Replacements in a minibinder against class IV adenylate cyclase

The binder covered a surface of class IV adenylate cyclase formed by strands rich in lysine and arginine, with hydrophobic patches and flanking helices. All structures and outcomes here were computed rather than measured, so real binding may differ.

Target sequence: MKEVEVKILEVDKDEVIKKLKDLGAKKVFDGEIIAIYFDFEGQKLTKGGKLLRLRKRGEKVELTFKQMISREKAKIMEEYEVKLTDFDVIKKILNELGLKEFRKVIKHRVSYTLNNIHFELDTFPDIPAFLEIEAPSIEKIREFAHKLGFSIEDTKPWSVWDVLEYYEKK

Starting binder, the first reference: GKKSRKRTEEVVVTLDDDDSPEEIEKKLDKALDKGADIFMDFLDDDDDSPFMQYFEFLERLKALGEGSPEKELRFTFESSN

Predicted starting complex, target first:
């Protein structure tokens, strides 16, 4: 289950895509992603260890609920996700139930897979394109970073938040 | 721009032997508010690491409030690894 994820900043999107295609990677997504996180006033979901997200990925709309459950010897992520047809109507329903938007993320993503390795090319309006590589091990990260023309030293174990803060004055 | 900077945020709670139950509740509530704010700032659409850290924080905060032998909680949140 758990994989290693790294980011490589300021990539040439077209060059990376060409190399991914040459490696035989398959494109599995190319579109806009809008994710809105909702909570009640007072951060009631967050303070209860719960997360509610409405996400549009291209034309697909998903509502996701997550919470962590402790069961004596293990921590288990409970996740419920449902596909929906109308992003704006769902947003209105959540608002009428008393939920408010507290975080919104908008980006364009191109996704490729090769075996169990995942590649994401993300573009935010004011940030140079960056590549995410998700793999089962750091050894696999090193292998595919090199195959794409990078080195392990180009990789950063950063969240998207870290990337956004790095470019904060944009 | 800056490079290779990992962001950290810390929540510290210290319970005194002289704290009343009301004072303890206030300290725990303040810590919870701060931890929730940090978690919300670290949210990432494709990375569960912030949520996993936050859950660990909640469990340790709960233990502190339930009379853990330790009277101090020091929890450091880190941006993605």
């Amino acid at each position: 289950m758990k994989e290693v994820e790294v980011k490589i900043l300021e990539v040439d999107k077209d060059e990376v895509i060409k190399k991914l295609k040459d490696l035989g990677a398959k494109k599995v997504f190319d579109g806009e992603i809008i994710a809105i996180y909702f909570d009640f006033e007072g951060q009631k979901l967050t303070k209860g260890g719960k997360l509610l997200r409405l996400r549009k990925r291209g034309e697909k709309v998903e509502l996701t609920f997550k919470q962590m459950i402790s069961r004596e010897k293990a921590k288990i992520m409970e996740e419920y996700e449902v596909k929906l047809t109308d992003f704006d109507v769902i947003k209105k329903i959540l608002n009428e139930l008393g939920l408010k938007e507290f975080r919104k993320v908008i980006k364009h993503r191109v996704s490729y897979t090769l075996n169990n390795i995942h590649f994401e090319l993300d573009t935010f309006p004011d940030i140079p394109a960056f590549l995410e590589i998700e793999a089962p091990s750091i050894e696999k990260i090193r292998e595919f970073a090199h195959k794409l023309g990078f080195s392990i030293e180009d990789t950063k174990p950063w969240s998207v938040w870290d990337v956004l803060e790095y470019y904060e004055k944009k | 721009g800056k490079k290779s900077r990992k962001r950290t945020e810390e929540v510290v709670v210290t319970l005194d032997d002289d704290d009343s139950p009301e004072e303890i509740e206030k300290k725990l509530d303040k810590a919870l508010d701060k931890g929730a704010d940090i978690f919300m700032d670290f949210l990432d659409d494709d990375d569960d690491s912030p949520f996993m850290q936050y859950f660990e924080f909640l469990e340790r905060l709960k233990a502190l409030g339930e009379g853990s032998p330790e009277k101090e909680l020091r929890f450091t949140f880190e941006s993605s690894n």

Mutant 1. Asp45→Pro replaced a binder loop residue that formed salt bridges with target Arg53 and Arg55. Against the reference, it was predicted to lose on binding. Proline lay against target Ala35 and Val105 and made a backbone hydrogen bond to Arg55, which probably could not repay the loss of charge beside the arginines.

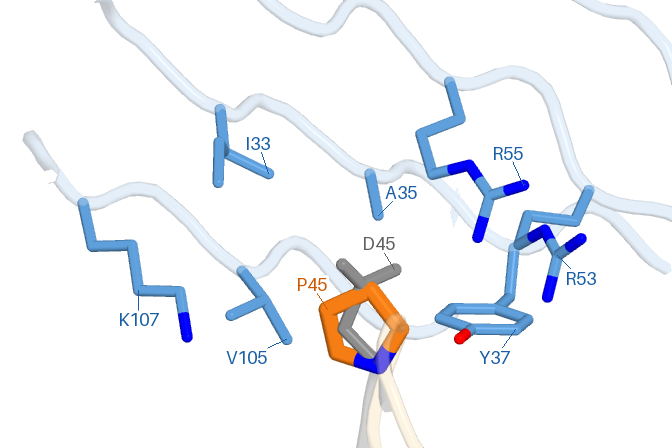
Asp45→Pro near target Arg53 and Arg55, with the old side chain gray, the new one orange and target residues blue. Here and below, any dashes link polar atoms that lie close in one sampled model; the text counts only contacts that most of the models share.

Mutant 2. Arg5→Pro changed a binder loop residue that grazed target Trp158. Our model estimated that binding was about unchanged. Proline rested on target Pro157 while binder Arg7 lost its packing against target Trp161, possibly an even trade.

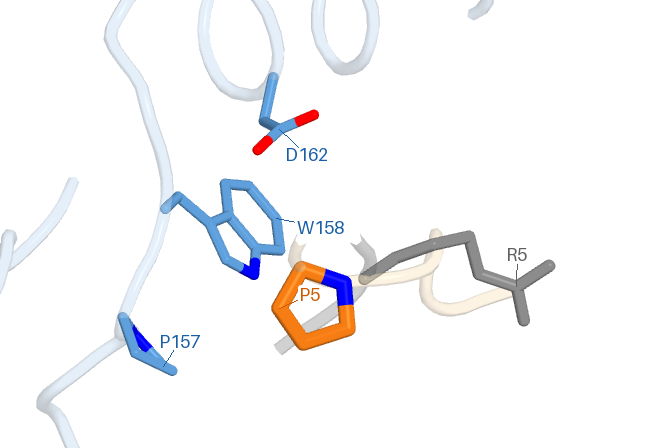
Arg5→Pro near target Pro157 and Trp158, with the old binder laid onto the new pose.

Mutant 3. Asp33→Tyr replaced an acid in the binder's first helix that paired with target Lys47. When it went into the binder, predicted affinity fell sharply. The complex could not be modelled reliably, but the result suggested that a neutral, bulky ring could not substitute for the charge pair.

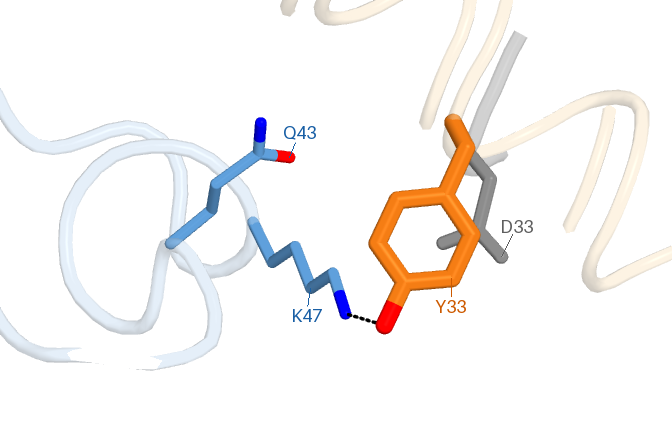
Asp33→Tyr near target Gln43 and Lys47.

Mutant 4. Met40→Phe altered a first-helix residue nestled against target Gln43, Thr46 and Phe102. The mutant was predicted to bind less well than the reference. The ring kept those neighbors, but binder Leu43 lost its packing with target Phe102, and binder Asp45 its salt bridge to target Arg53. Despite new contacts elsewhere, the rigid ring may have unsettled the adjoining loop.

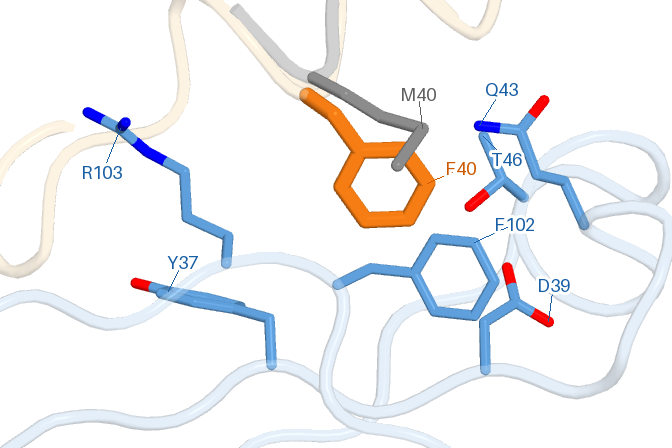
Met40→Phe among target Gln43, Thr46 and Phe102.

Mutant 5. Asp48→Ala trimmed a residue in the binder's second helix that paired with target Lys66 and touched Met77. Our model estimated that this greatly diminished binding. No dependable pose emerged, although losing every polar group from this side chain was a plausible cause.

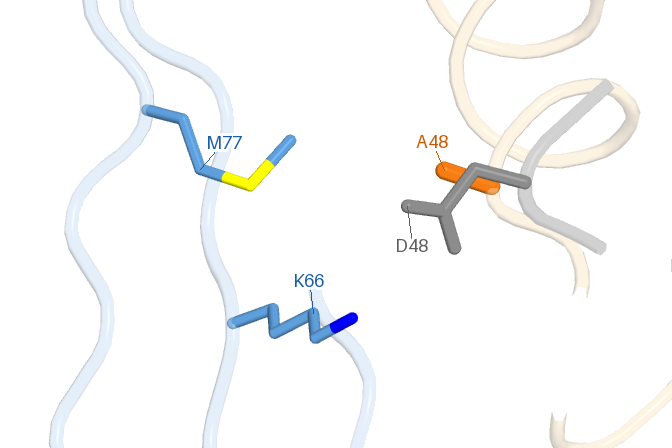
Asp48→Ala near target Lys66 and Met77.

Mutant 6. Ser79→Thr changed a loop residue near the binder's end, in faint contact with target Ser159, Trp161 and Asp162. With threonine in place, predicted affinity held. It made a backbone hydrogen bond to target Ser159 and leaned on Trp161, but binder Arg7 lost its packing on that tryptophan, perhaps cancelling the gain.

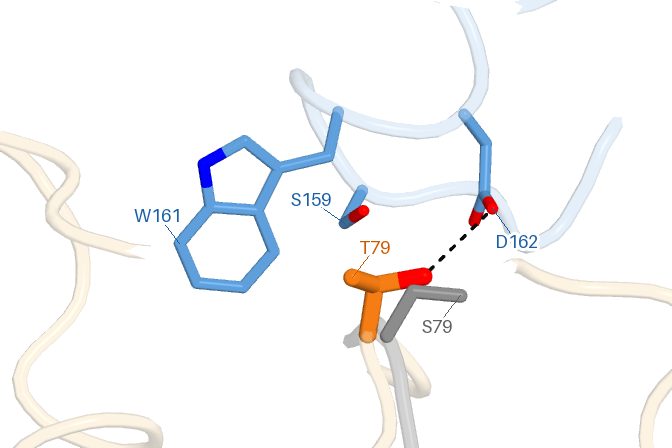
Ser79→Thr near target Ser159, Trp161 and Asp162.

Mutant 7. Asp48→Phe/Glu59→Asp changed two second-helix residues, the first contacting target Lys66 and Met77, the second skimming target Ser70 and Lys75. Against the reference, the pair was expected to lose on binding. Phe48 touched target Lys66 without a charge pair, Asp59 formed a salt bridge with target Lys75, and binder Met40 and Leu43 lost their packing against target Phe102. The losses apparently outweighed the new bridge, though neither replacement was tested alone.

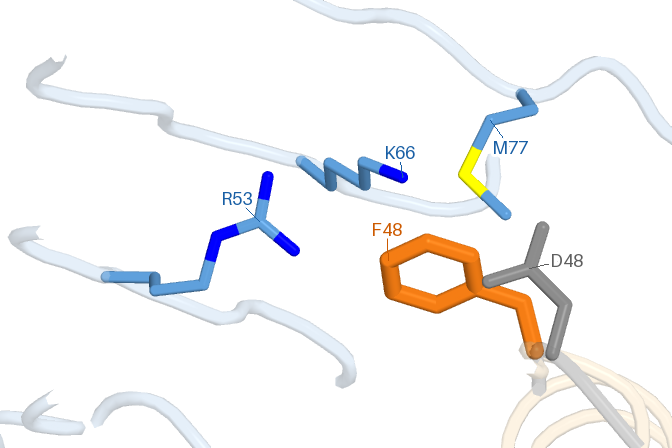
Asp48→Phe near target Arg53, Lys66 and Met77.

Mutant 8. Leu58→Val/Glu59→Ser shortened two second-helix residues. Leucine had lightly brushed target Thr46, Lys47 and Gly49, and glutamate target Ser70 and Lys75. Our model estimated a large drop in binding. The binder's placement became uncertain, and this mutant could not separate the two effects.

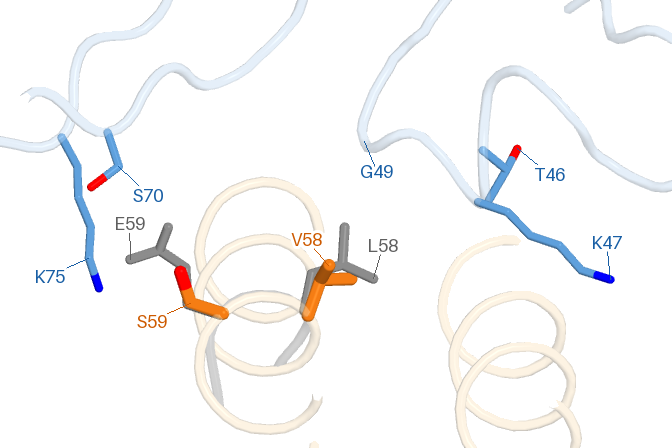
Leu58→Val/Glu59→Ser laid onto the earlier design's pose, near target Thr46, Lys47, Ser70 and Lys75.

Mutant 9. Leu58→Val came alone, at the same glancing contact with target Thr46, Lys47 and Gly49. Predicted affinity fell steeply, again without a reliable pose, so valine could account for the previous result. The sparse contacts did not explain it. Valine is shorter and less suited to helices than leucine, and may have disturbed the binder's own structure.

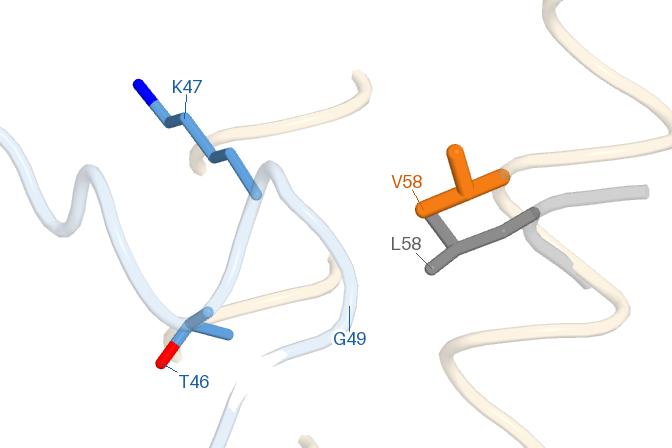
Leu58→Val near target Thr46, Lys47 and Gly49.

Mutant 10. Met40→Gln placed an amide where the first-helix methionine had touched target Gln43, Thr46 and Phe102. The mutant was predicted to win on binding and became the reference. Glutamine preserved that packing and added hydrogen bonds to target Asp39, Gln43 and Thr46. This partly polar site seemed to suit a flexible, hydrogen-bonding side chain better than methionine or phenylalanine.

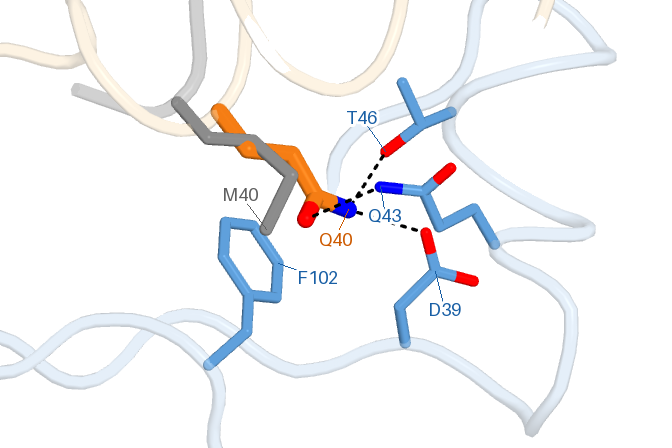
Met40→Gln among target Asp39, Gln43, Thr46 and Phe102.

Mutant 11. Asp41→Met replaced a first-helix residue that, in the new reference, scarcely reached target Arg103 and Trp161. Our model estimated no appreciable change in binding. Met41 hydrogen-bonded to target Arg103 through backbone, and binder Asp45 gained a hydrogen bond to target Tyr37. The side chain at position 41 probably contributed little, and aspartate stayed.

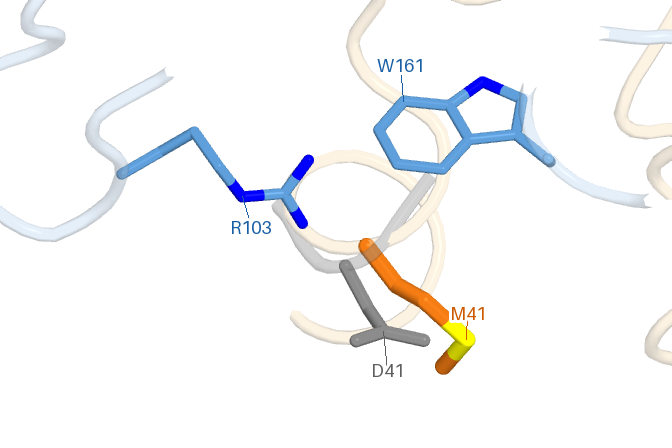
Asp41→Met near target Arg103 and Trp161.

Mutant 12. Asp33→Gly/Asp48→Asn neutralized an acid in each binder helix, the respective partners of target Lys47 and Lys66. With both in the binder, predicted affinity fell a long way. No trustworthy pose remained. Losing two charge pairs was a plausible cause, and glycine may also have loosened the first helix, but the contributions could not be separated.

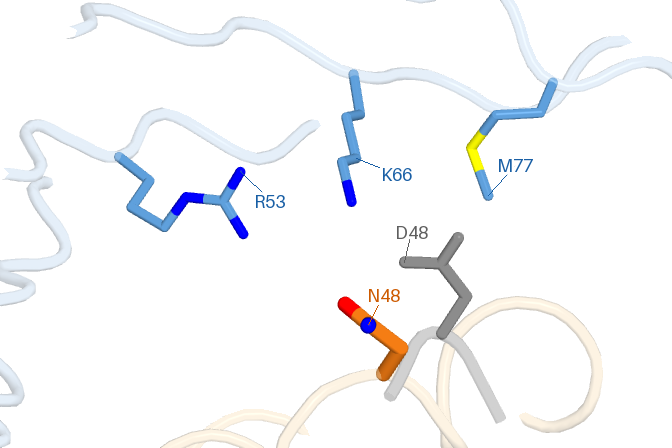
Asp48→Asn laid onto the earlier design's pose, near target Arg53, Lys66 and Met77.

Mutant 13. Phe42→Met/Asp45→Glu changed a first-helix residue with no consistent target contact in the reference, and a loop residue that now only rested on target Ala35. The pair was predicted to beat the reference on binding and was carried forward. Met42 settled against target Trp161. Glu45 formed salt bridges with target Arg55, Arg57, Lys107 and Arg109, while binder Asp46 gave up its bridge to that lysine. The longer acid probably reached the basic cluster better, though methionine may have shared the credit.

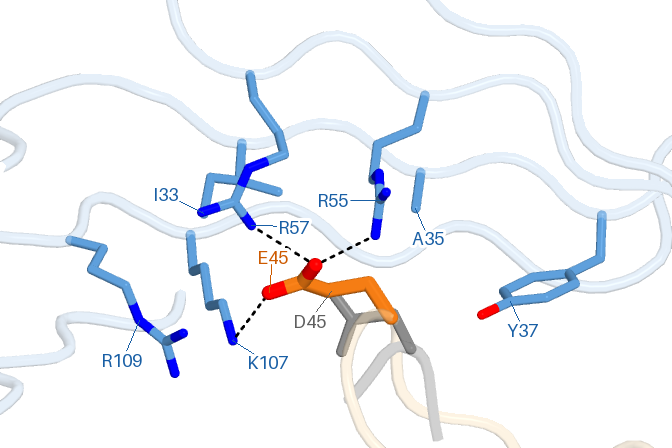
Asp45→Glu among target Arg55, Arg57, Lys107 and Arg109.

Mutant 14. Asp48→Thr replaced the second-helix acid, still in contact with target Lys66 and Met77. Our model estimated that binding stayed about level, and the reference was kept. Threonine hardly touched target Lys66, but binder Asp44 and Asp47 gained salt bridges to target Lys107 and Arg53, respectively. These may have compensated. The contrast with alanine could reflect either threonine's polar group or the changed reference.

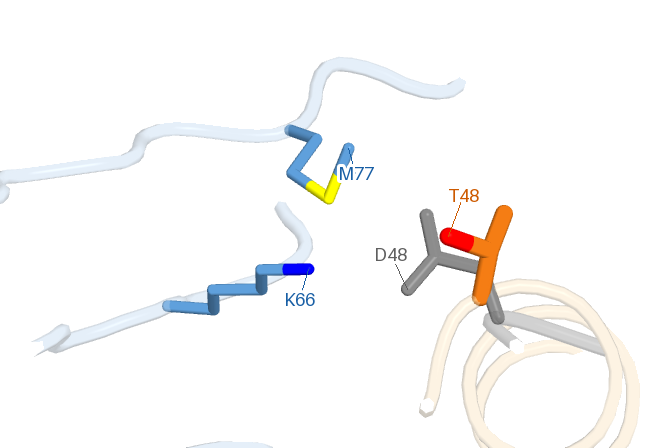
Asp48→Thr near target Lys66 and Met77.

Mutant 15. Glu45→Trp/Asp46→Glu altered the binder's loop acids, the first engaging the target's basic cluster and the second target Arg109. When both went in, predicted affinity dropped greatly. Tryptophan spread over target residues including Ile33, Tyr37 and Val105, but formed no salt bridges. Glu46 paired with target Lys107 and Arg109 while approaching the like-charged target Glu132. Lost charge at position 45, repulsion at position 46, or both may have been responsible.

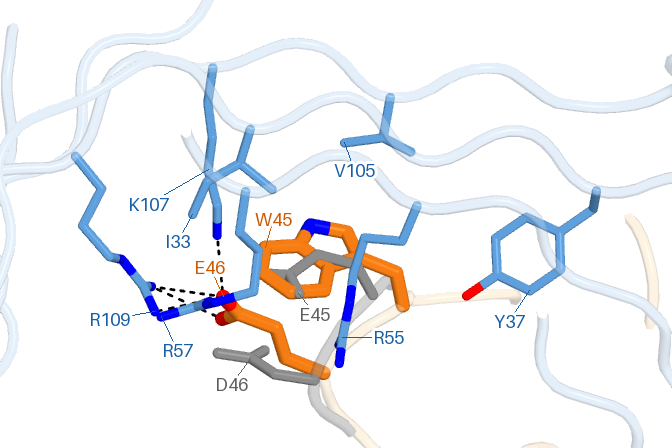
Glu45→Trp/Asp46→Glu near target Tyr37, Arg55, Lys107 and Arg109.

The best design was mutant 13, which carried Met40→Gln/Phe42→Met/Asp45→Glu. Its interface was modelled with confidence, and it was predicted to bind far better than the start.

Final binder: GKKSRKRTEEVVVTLDDDDSPEEIEKKLDKALDKGADIFQDMLDEDDDSPFMQYFEFLERLKALGEGSPEKELRFTFESSN

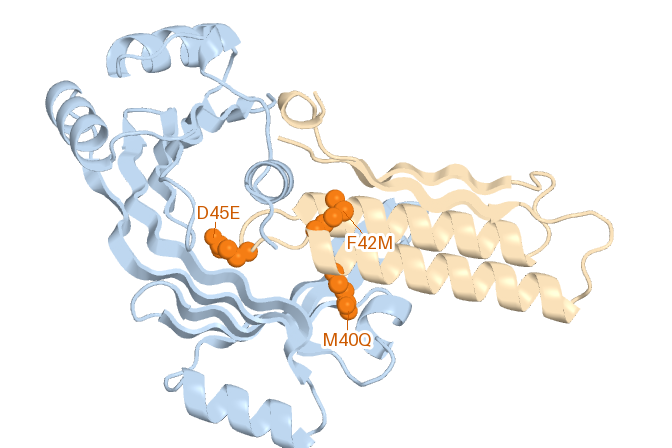
The final complex, with the target pale blue, the binder pale orange and side chains that differ from the start as orange spheres.

Against this target, the predictions favored an acidic binder loop, with glutamate at position 45 reaching target Arg55, Arg57, Lys107 and Arg109. That replacement was tested only alongside binder Met42, which lay on target Trp161. They also favored glutamine at binder position 40, to both pack and hydrogen-bond, and aspartate at 33, opposite target Lys47. Binder position 48 suited a small polar residue: aspartate or, when tried in the final design, threonine.

Hydrophobic contacts came from binder Phe39 and Leu43 around target Leu51, and binder Phe51, Met52 and Phe55 around target Met68, though none of these was varied. Binder positions 5, 41 and 79 tolerated the replacements tried. The predictions argued against aromatic rings at binder positions 33 and 40, proline at 45, alanine at 48 and valine at 58. Tryptophan at 45 and phenylalanine at 48 also looked unfavorable, but appeared only in double mutants.